Reshaping a nanobody against diadenosine tetraphosphate hydrolase

The nanobody covered a patch of diadenosine tetraphosphate hydrolase, an enzyme from Bacilli, where a short strand lay beside one face of a helix. Leucine, isoleucine and valine made much of this surface greasy, with polar side chains among them and a histidine and a phenylalanine at one end.

The target sequence: MTCIFCEGIETKQLLIQTDNFKVVLDIDPIQSGHLLIISKQHFMDIRELSDSALMELFKLQKQIINVYETHFPVDGLTIIQNNGAIMDEGTHFHIHIVPRYKGDDFWTYQEVNYHPISISELVKLLEFERE

The starting nanobody: QVKLEESGGGLVQAGGSLRLSCAASGSTDSINLMGWFRQAPGKEREFVAGIFLNSGFTYYADSVKGRFTIYRDNYKNTVYLQMNSLKPEDTAVYYCNALDFQYFESYWGQGTQVTVSS

Predicted starting complex, target first:
């Protein structure tokens, strides 16, 4: 196994540990204070987490947001998670927490290759699932 | 429940030093982050220094960096704030804060007064 999150997190990197998660600084940050919340188990998708782990994750996120806003002059945080096959190779389930500032150009144009899907079919499928 | 008790405040002349202590008692096993805030009269409470108890990682407000040092005891139940090169602007009530990331609780002490005379 070559997952860096399974075997590569040293105790000195660990800022916070909960029952199901570890929190560390990102080694390749896009902003100062960029954190990762990393699942202890090798999950590849949020859908693999139990209901209790999901609740724990959201409570942890809320508390981290409060810490940043009370300890640093941030304007807020952006939280990002990959799910499915787009997950970076050599990793497992994790959440990016990125400090944000007004005018920081975080949403500046990204070059994204377009892959169309049928929006009308998507809407139909999501409406059917509500029933 | 966690109880925080600050001590070490007092009156000191500018350029002097003080050491604040914050002792945590009760259900402390899940406290991950401890730190100090301060509040001067007529001002909002502001962050001073913090320490992550697992890693020992410390961080400081710019106004105190290089003058103040936060550190902990071996059992992580007590944190200290060493305050050197004190200025009249450091005059405030200093509050200890502790965060519990297992139960998602925040705890505050009652505060200790620091007064720096010119």
């Amino acid at each position: 196994m070559t997952c860096i999150f399974c075997e590569g997190i040293e105790t000195k990197q660990l800022l916070i540990q909960t029952d199901n998660f570890k929190v560390v600084l990102d080694i390749d940050p896009i902003q100062s204070g960029h954190l990762l919340i990393i699942s202890k188990q090798h999950f590849m998708d949020i859908r693999e987490l139990s209901d209790s782990a999901l609740m724990e994750l959201f409570k942890l996120q809320k508390q981290i947001i409060n810490v940043y806003e009370t300890h640093f002059p941030v304007d807020g945080l952006t939280i990002i998670q990959n799910n499915g096959a787009i997950m970076d190779e050599g990793t497992h389930f994790h959440i990016h927490i990125v400090p944000r500032y007004k005018g920081d150009d975080f949403w500046t144009y990204q070059e994204v290759n377009y892959h169309p899907i049928s929006i009308s079919e998507l809407v139909k499928l999501l409406e059917f699932e509500r029933e | 429940q966690v109880k925080l008790e600050e001590s070490g405040g007092g009156l000191v002349q500018a350029g002097g030093s003080l050491r604040l202590s914050c002792a945590a008692s009760g259900s402390t096993d899940s406290i991950n982050l401890m730190g100090w805030f301060r509040q001067a009269p007529g001002k909002e409470r502001e962050f001073v220094a913090g320490i992550f108890l697992n890693s020992g990682f410390t961080y400081y407000a710019d106004s105190v960096k290089g003058r103040f040092t936060i550190y902990r005891d071996n059992y992580k139940n007590t944190v200290y704030l060493q305050m050197n090169s004190l200025k009249p602007e450091d005059t405030a009530v200093y509050y200890c804060n502790a965060l519990d990331f297992q139960y998602f609780e925040s705890y505050w002490g009652q505060g200790t007064q620091v007064t720096v005379s010119s």

With each chain numbered sequentially, not by an antibody scheme, the target's strand spanned L15 to Q17, and its helix presented K59, L60, Q63, V67 and H71. Each candidate carried one substitution in the parent sequence, the best nanobody up to that point. All structures, and all judgments of whether binding rose, fell or held steady, came from computation rather than measurement.

The first candidate was D100Y in CDR3, where the aspartate's backbone formed a hydrogen bond with target Q63. This was expected to reduce affinity sharply. No reliable binding arrangement emerged, perhaps because the bulky ring disturbed the shape of the loop.

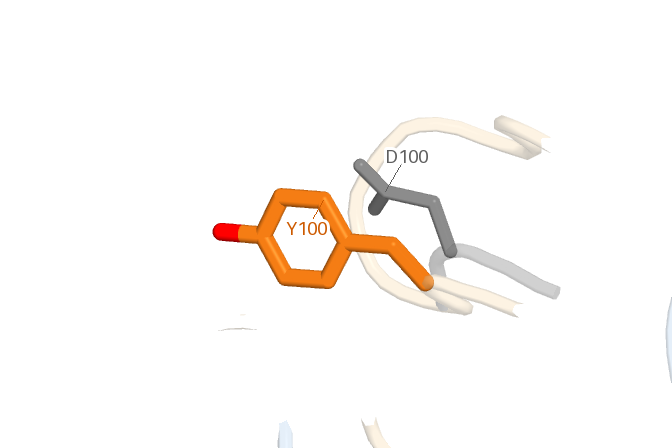
D100Y is shown with the old side chain gray and the new one orange; target residues, blue in close-ups, were too distant to be drawn here. Dashes in these pictures mark polar contacts in a single prediction; the description keeps to bonds found in a majority of the models.

Next door, F101S replaced a ring that rested against target I16, L60 and Q63, bridging strand and helix. Predicted affinity fell steeply, and the nanobody could not be placed with confidence. Serine was probably too small and polar to span that gap.

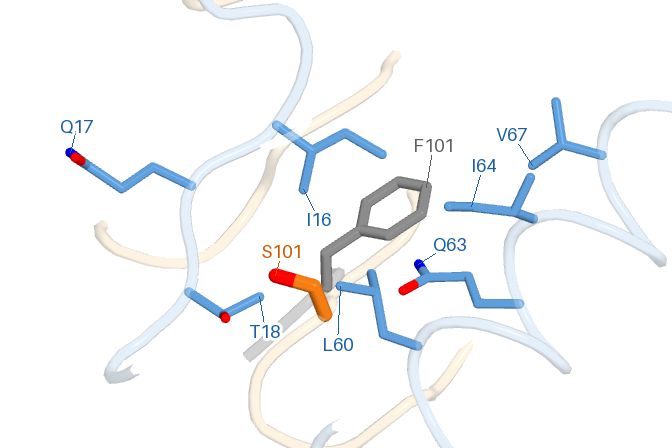
F101S is shown with target residues including I16, L60 and Q63.

In CDR1, L33I altered a leucine that leaned on target V67. The substitution was expected to reduce affinity, and it left the binding geometry uncertain. Isoleucine has the same size but branches nearer the backbone, so shape may have mattered here.

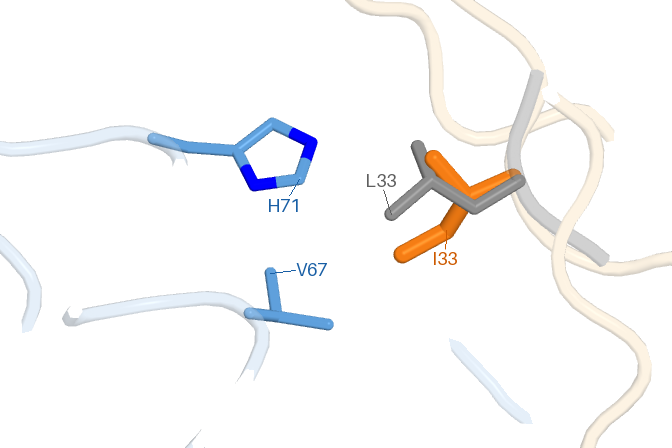
L33I appears beside target V67 and H71.

S55L changed a CDR2 serine that only grazed target T11, K12, L14 and L15. A large loss of affinity was predicted, with no dependable model of the complex. Light contact need not mean spare room, and leucine may have been too big.

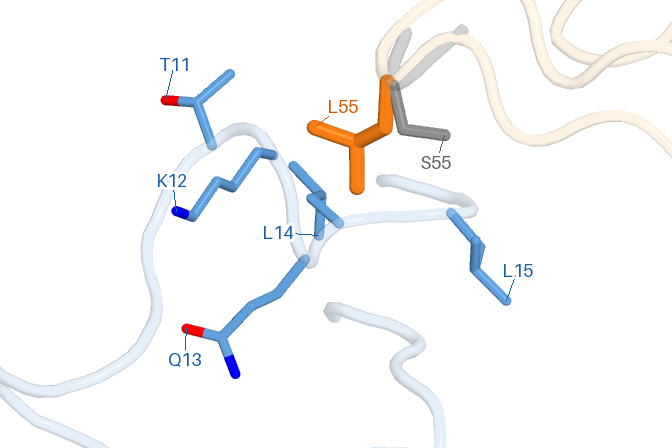
S55L is overlaid on the parent's pose near target T11 through L15.

F101T put threonine in place of the CDR3 ring lying on target I16, L60 and Q63. It was expected to reduce affinity greatly. Its contacts could not be established, but threonine's methyl group was presumably a poor replacement for a broad hydrophobic face.

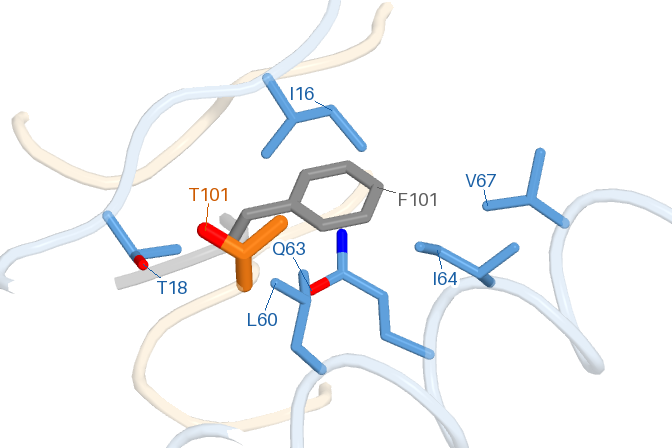
F101T is drawn with target neighbors including I16, L60 and Q63.

Another candidate, F101V, offered those same target residues a wholly nonpolar side chain. Modelled affinity dropped far below that of the parent sequence, and no trustworthy pose emerged. This suggested that greasiness could not make up for lost reach.

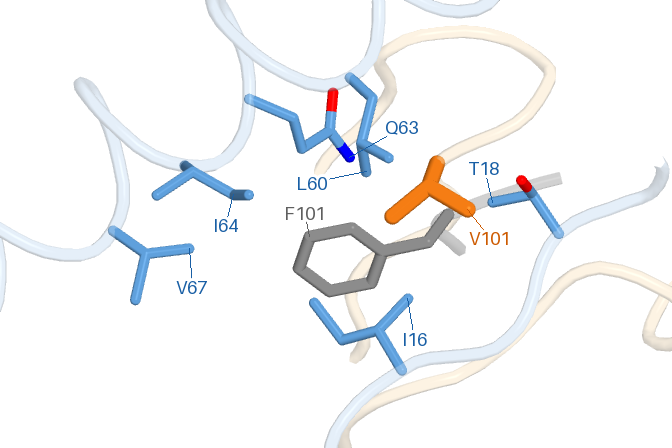
F101V appears near target residues including I16, L60 and V67.

L33F swapped the CDR1 leucine on target V67 for an aromatic ring. A marked reduction in affinity was expected. The complex was too uncertain to inspect, though a wide, rigid ring may have fitted poorly against the helix.

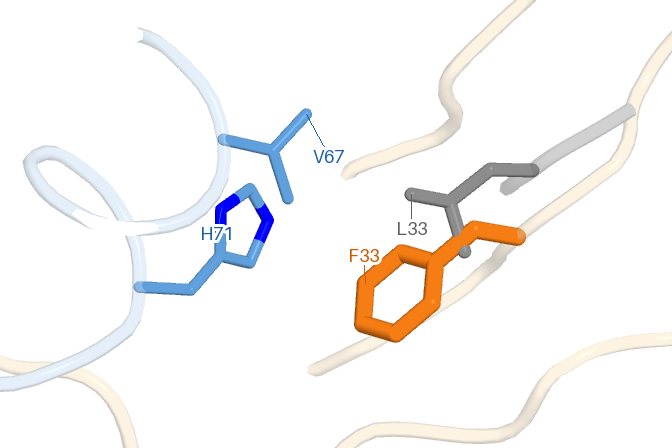
L33F is shown next to target V67 and H71.

With F101N, an amide replaced the ring touching target I16, L60 and Q63. This was expected to reduce affinity severely, and the nanobody's placement became doubtful. Asparagine is costly to remove from water and probably gained little from the aliphatic side chains there.

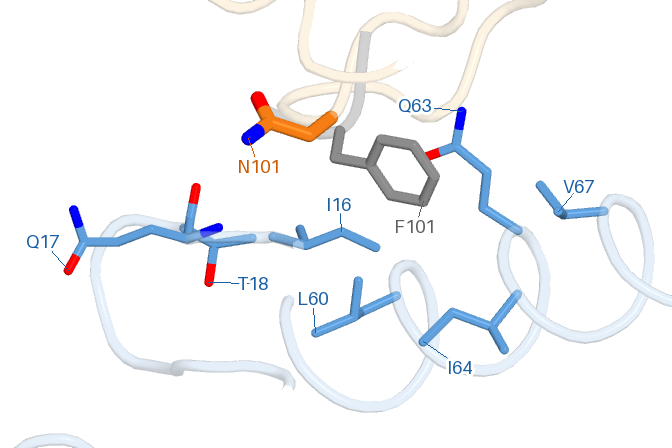
F101N is laid onto the parent's pose among target residues including I16, L60 and Q63.

In CDR2, N54R lengthened an asparagine that brushed target L14, L15 and Q17. The substitution was expected to enhance affinity, and this candidate became the parent sequence. Arginine settled against target L14, plausibly using the hydrocarbon part of its side chain. CDR3 contacts shifted too, which may have contributed: F101 reached target V67, and Q102 met target T18 and hydrogen-bonded to the backbone of target D19, while F104 lost touch with target Q63.

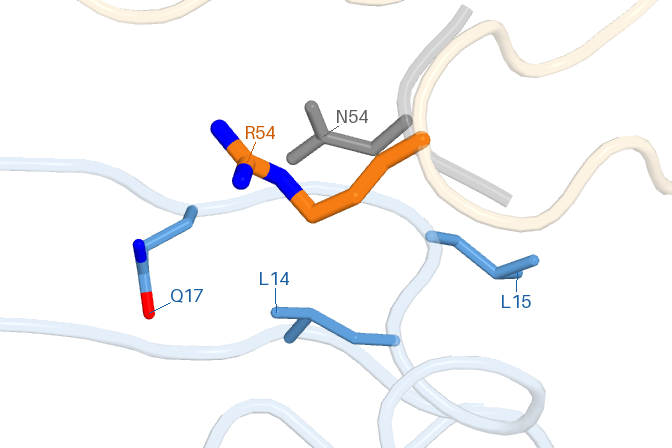
N54R appears with target L14, L15 and Q17.

R54I then exchanged that arginine, resting on target L14, for a compact hydrophobic residue. Predicted affinity rose again, and I54 was carried forward. It lay against target L14 and Q17, while the neighboring binder residue S55 gained a hydrogen bond from its backbone to that of L14. Nonpolar contact, more than positive charge, seemed to be what position 54 rewarded.

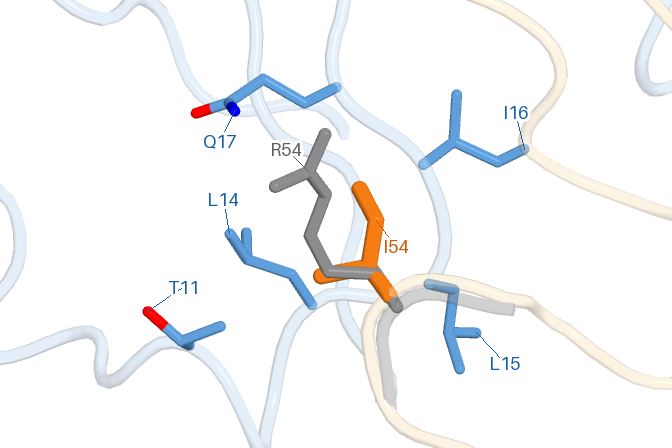
R54I is drawn with target T11 and L14 through Q17.

S55D replaced a serine that now touched target K12 and hydrogen-bonded to the backbone of target L14 through both its backbone and its hydroxyl. Affinity was expected to fall heavily, and no credible pose remained. Like leucine, aspartate is larger than serine and lacks its hydroxyl donor, either of which might explain the loss.

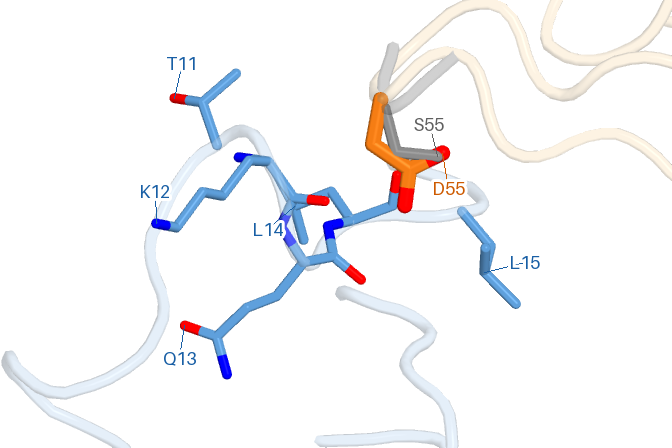
S55D is superimposed on the parent's pose beside target T11 through L15.

In CDR3, E105Y changed a glutamate that made only glancing contact with target Q63. It was expected to reduce affinity substantially, leaving the binding mode unresolved. So faint an original contact did not explain so large an effect.

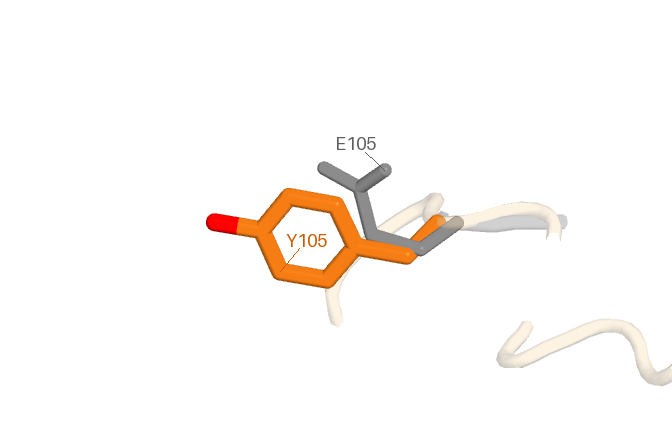
E105Y is shown with no target residue near enough to draw.

D100S shortened the CDR3 residue whose backbone bonded to target Q63. Affinity was expected to stay about the same, so the parent sequence kept its aspartate. Serine preserved the hydrogen bond. Taken with the tyrosine result, this suggested that the charge was dispensable but bulk was unwelcome.

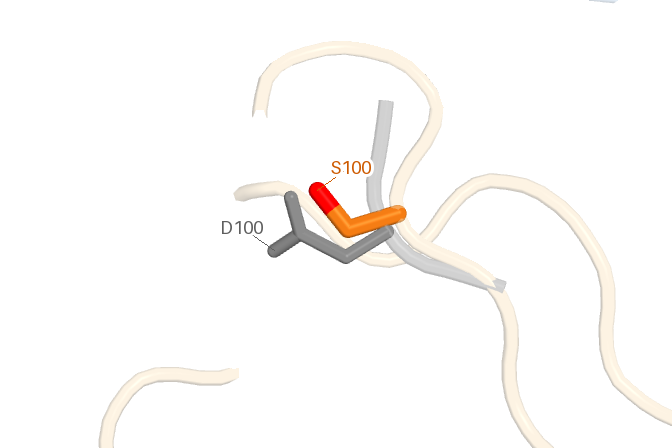
D100S appears without target residues, none being close enough.

In CDR1, N32L replaced an asparagine that lay on target I16 and hydrogen-bonded to the backbone of target Q17. The change was expected to enhance affinity, and it joined I54 in the parent sequence. Leucine gave up the hydrogen bond but pressed against both I16 and Q17, while binder F104 gained contact with target T18. Broader nonpolar coverage of the strand apparently outweighed the lost bond.

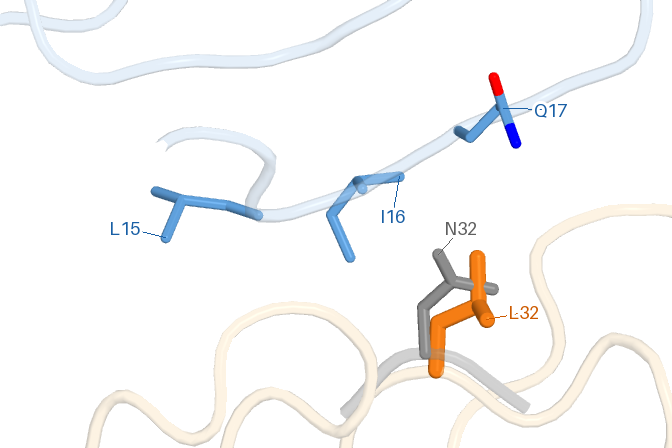
N32L is shown alongside target L15, I16 and Q17.

F101L put a sizeable aliphatic side chain where the CDR3 ring met target I16, L60 and Q63. The prediction was for far weaker binding, with no reliable placement. Since even leucine fell short, the site probably depended on phenylalanine's length and flat shape.

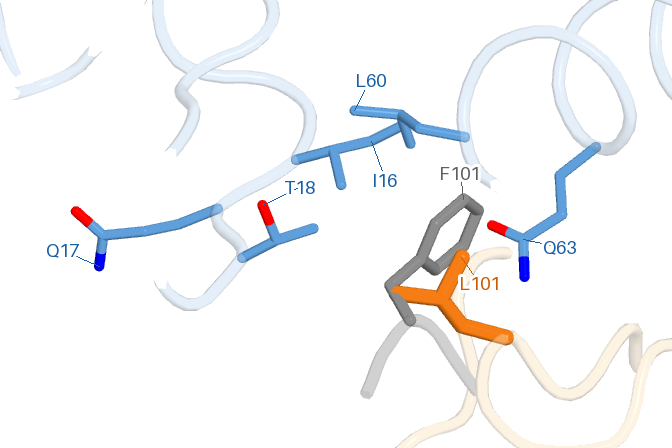
F101L is drawn with target I16, Q17, T18, L60 and Q63.

L33N made the CDR1 residue on target V67 polar while roughly keeping its outline. This was expected to reduce affinity drastically. New contacts could not be assigned, but together the variants here implied a need for both leucine's shape and its hydrophobicity.

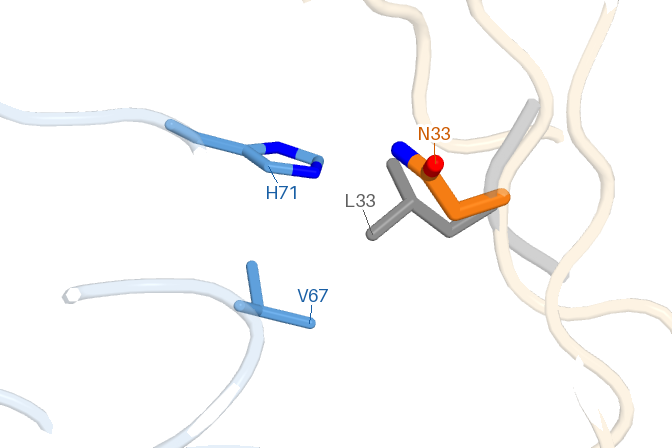
L33N is overlaid on the parent's pose by target V67 and H71.

Y59W enlarged a CDR2 tyrosine that sat against target H71 and F72 and hydrogen-bonded to H71. A steep decline in affinity was predicted. Tryptophan still touched both residues, but the hydrogen bond was gone, pointing to a role for the tyrosine hydroxyl or an awkward fit for the larger ring.

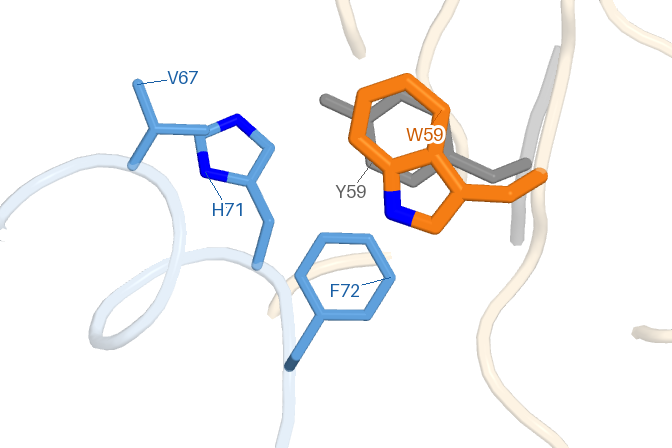
Y59W appears with target V67, H71 and F72.

L32I rearranged the CDR1 leucine covering target I16 and Q17. It was expected to reduce affinity by a wide margin, and the modelled complex became unreliable. As at position 33, branching next to the backbone may have spoiled the fit.

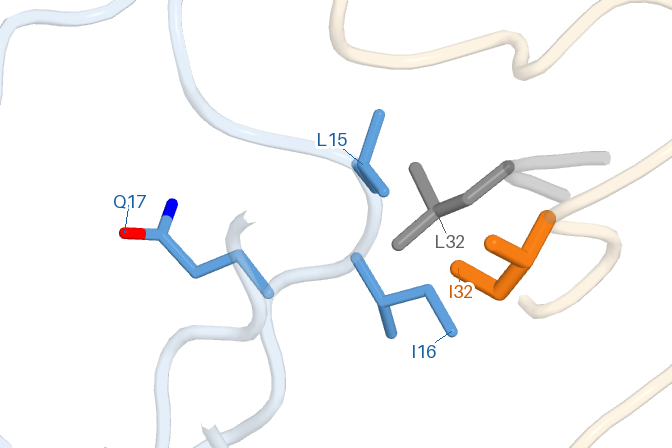
L32I is shown beside target L15, I16 and Q17.

The best design overall carried N32L and N54I, the latter reached by way of arginine. Together they were expected to enhance affinity greatly over the starting nanobody, and the interface was predicted with confidence.

The final sequence: QVKLEESGGGLVQAGGSLRLSCAASGSTDSILLMGWFRQAPGKEREFVAGIFLISGFTYYADSVKGRFTIYRDNYKNTVYLQMNSLKPEDTAVYYCNALDFQYFESYWGQGTQVTVSS

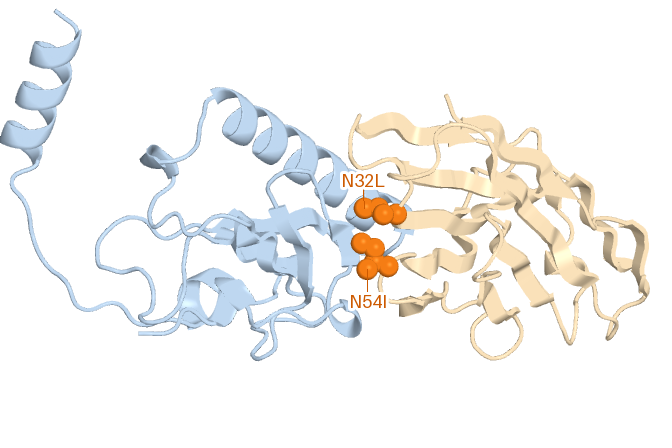
The final complex is shown with the target pale blue, the binder pale orange and the side chains that differ from the start as orange spheres.

Along the target's strand, the predictions favored aliphatic side chains in place of the binder's asparagines: leucine at 32 against target I16 and Q17, and isoleucine at 54 against the adjoining target L14. They also favored keeping phenylalanine at 101 to bridge strand and helix, leucine at 33 on target V67, a small serine at 55 beside target K12, and tyrosine at 59 to hydrogen-bond with target H71. Binder F37 and F47 on that histidine, F52 and F57 on the strand, and F104 mainly on the helix completed the modelled interface, though none was varied.

The predictions disfavored smaller residues at 101, isoleucine at 32 or 33, a ring or an amide at 33, leucine or aspartate at 55, tryptophan at 59, and tyrosine at 100 or 105. Added hydrophobicity improved predicted binding only at certain positions, apparently where the side chain's shape also matched the surface beneath it.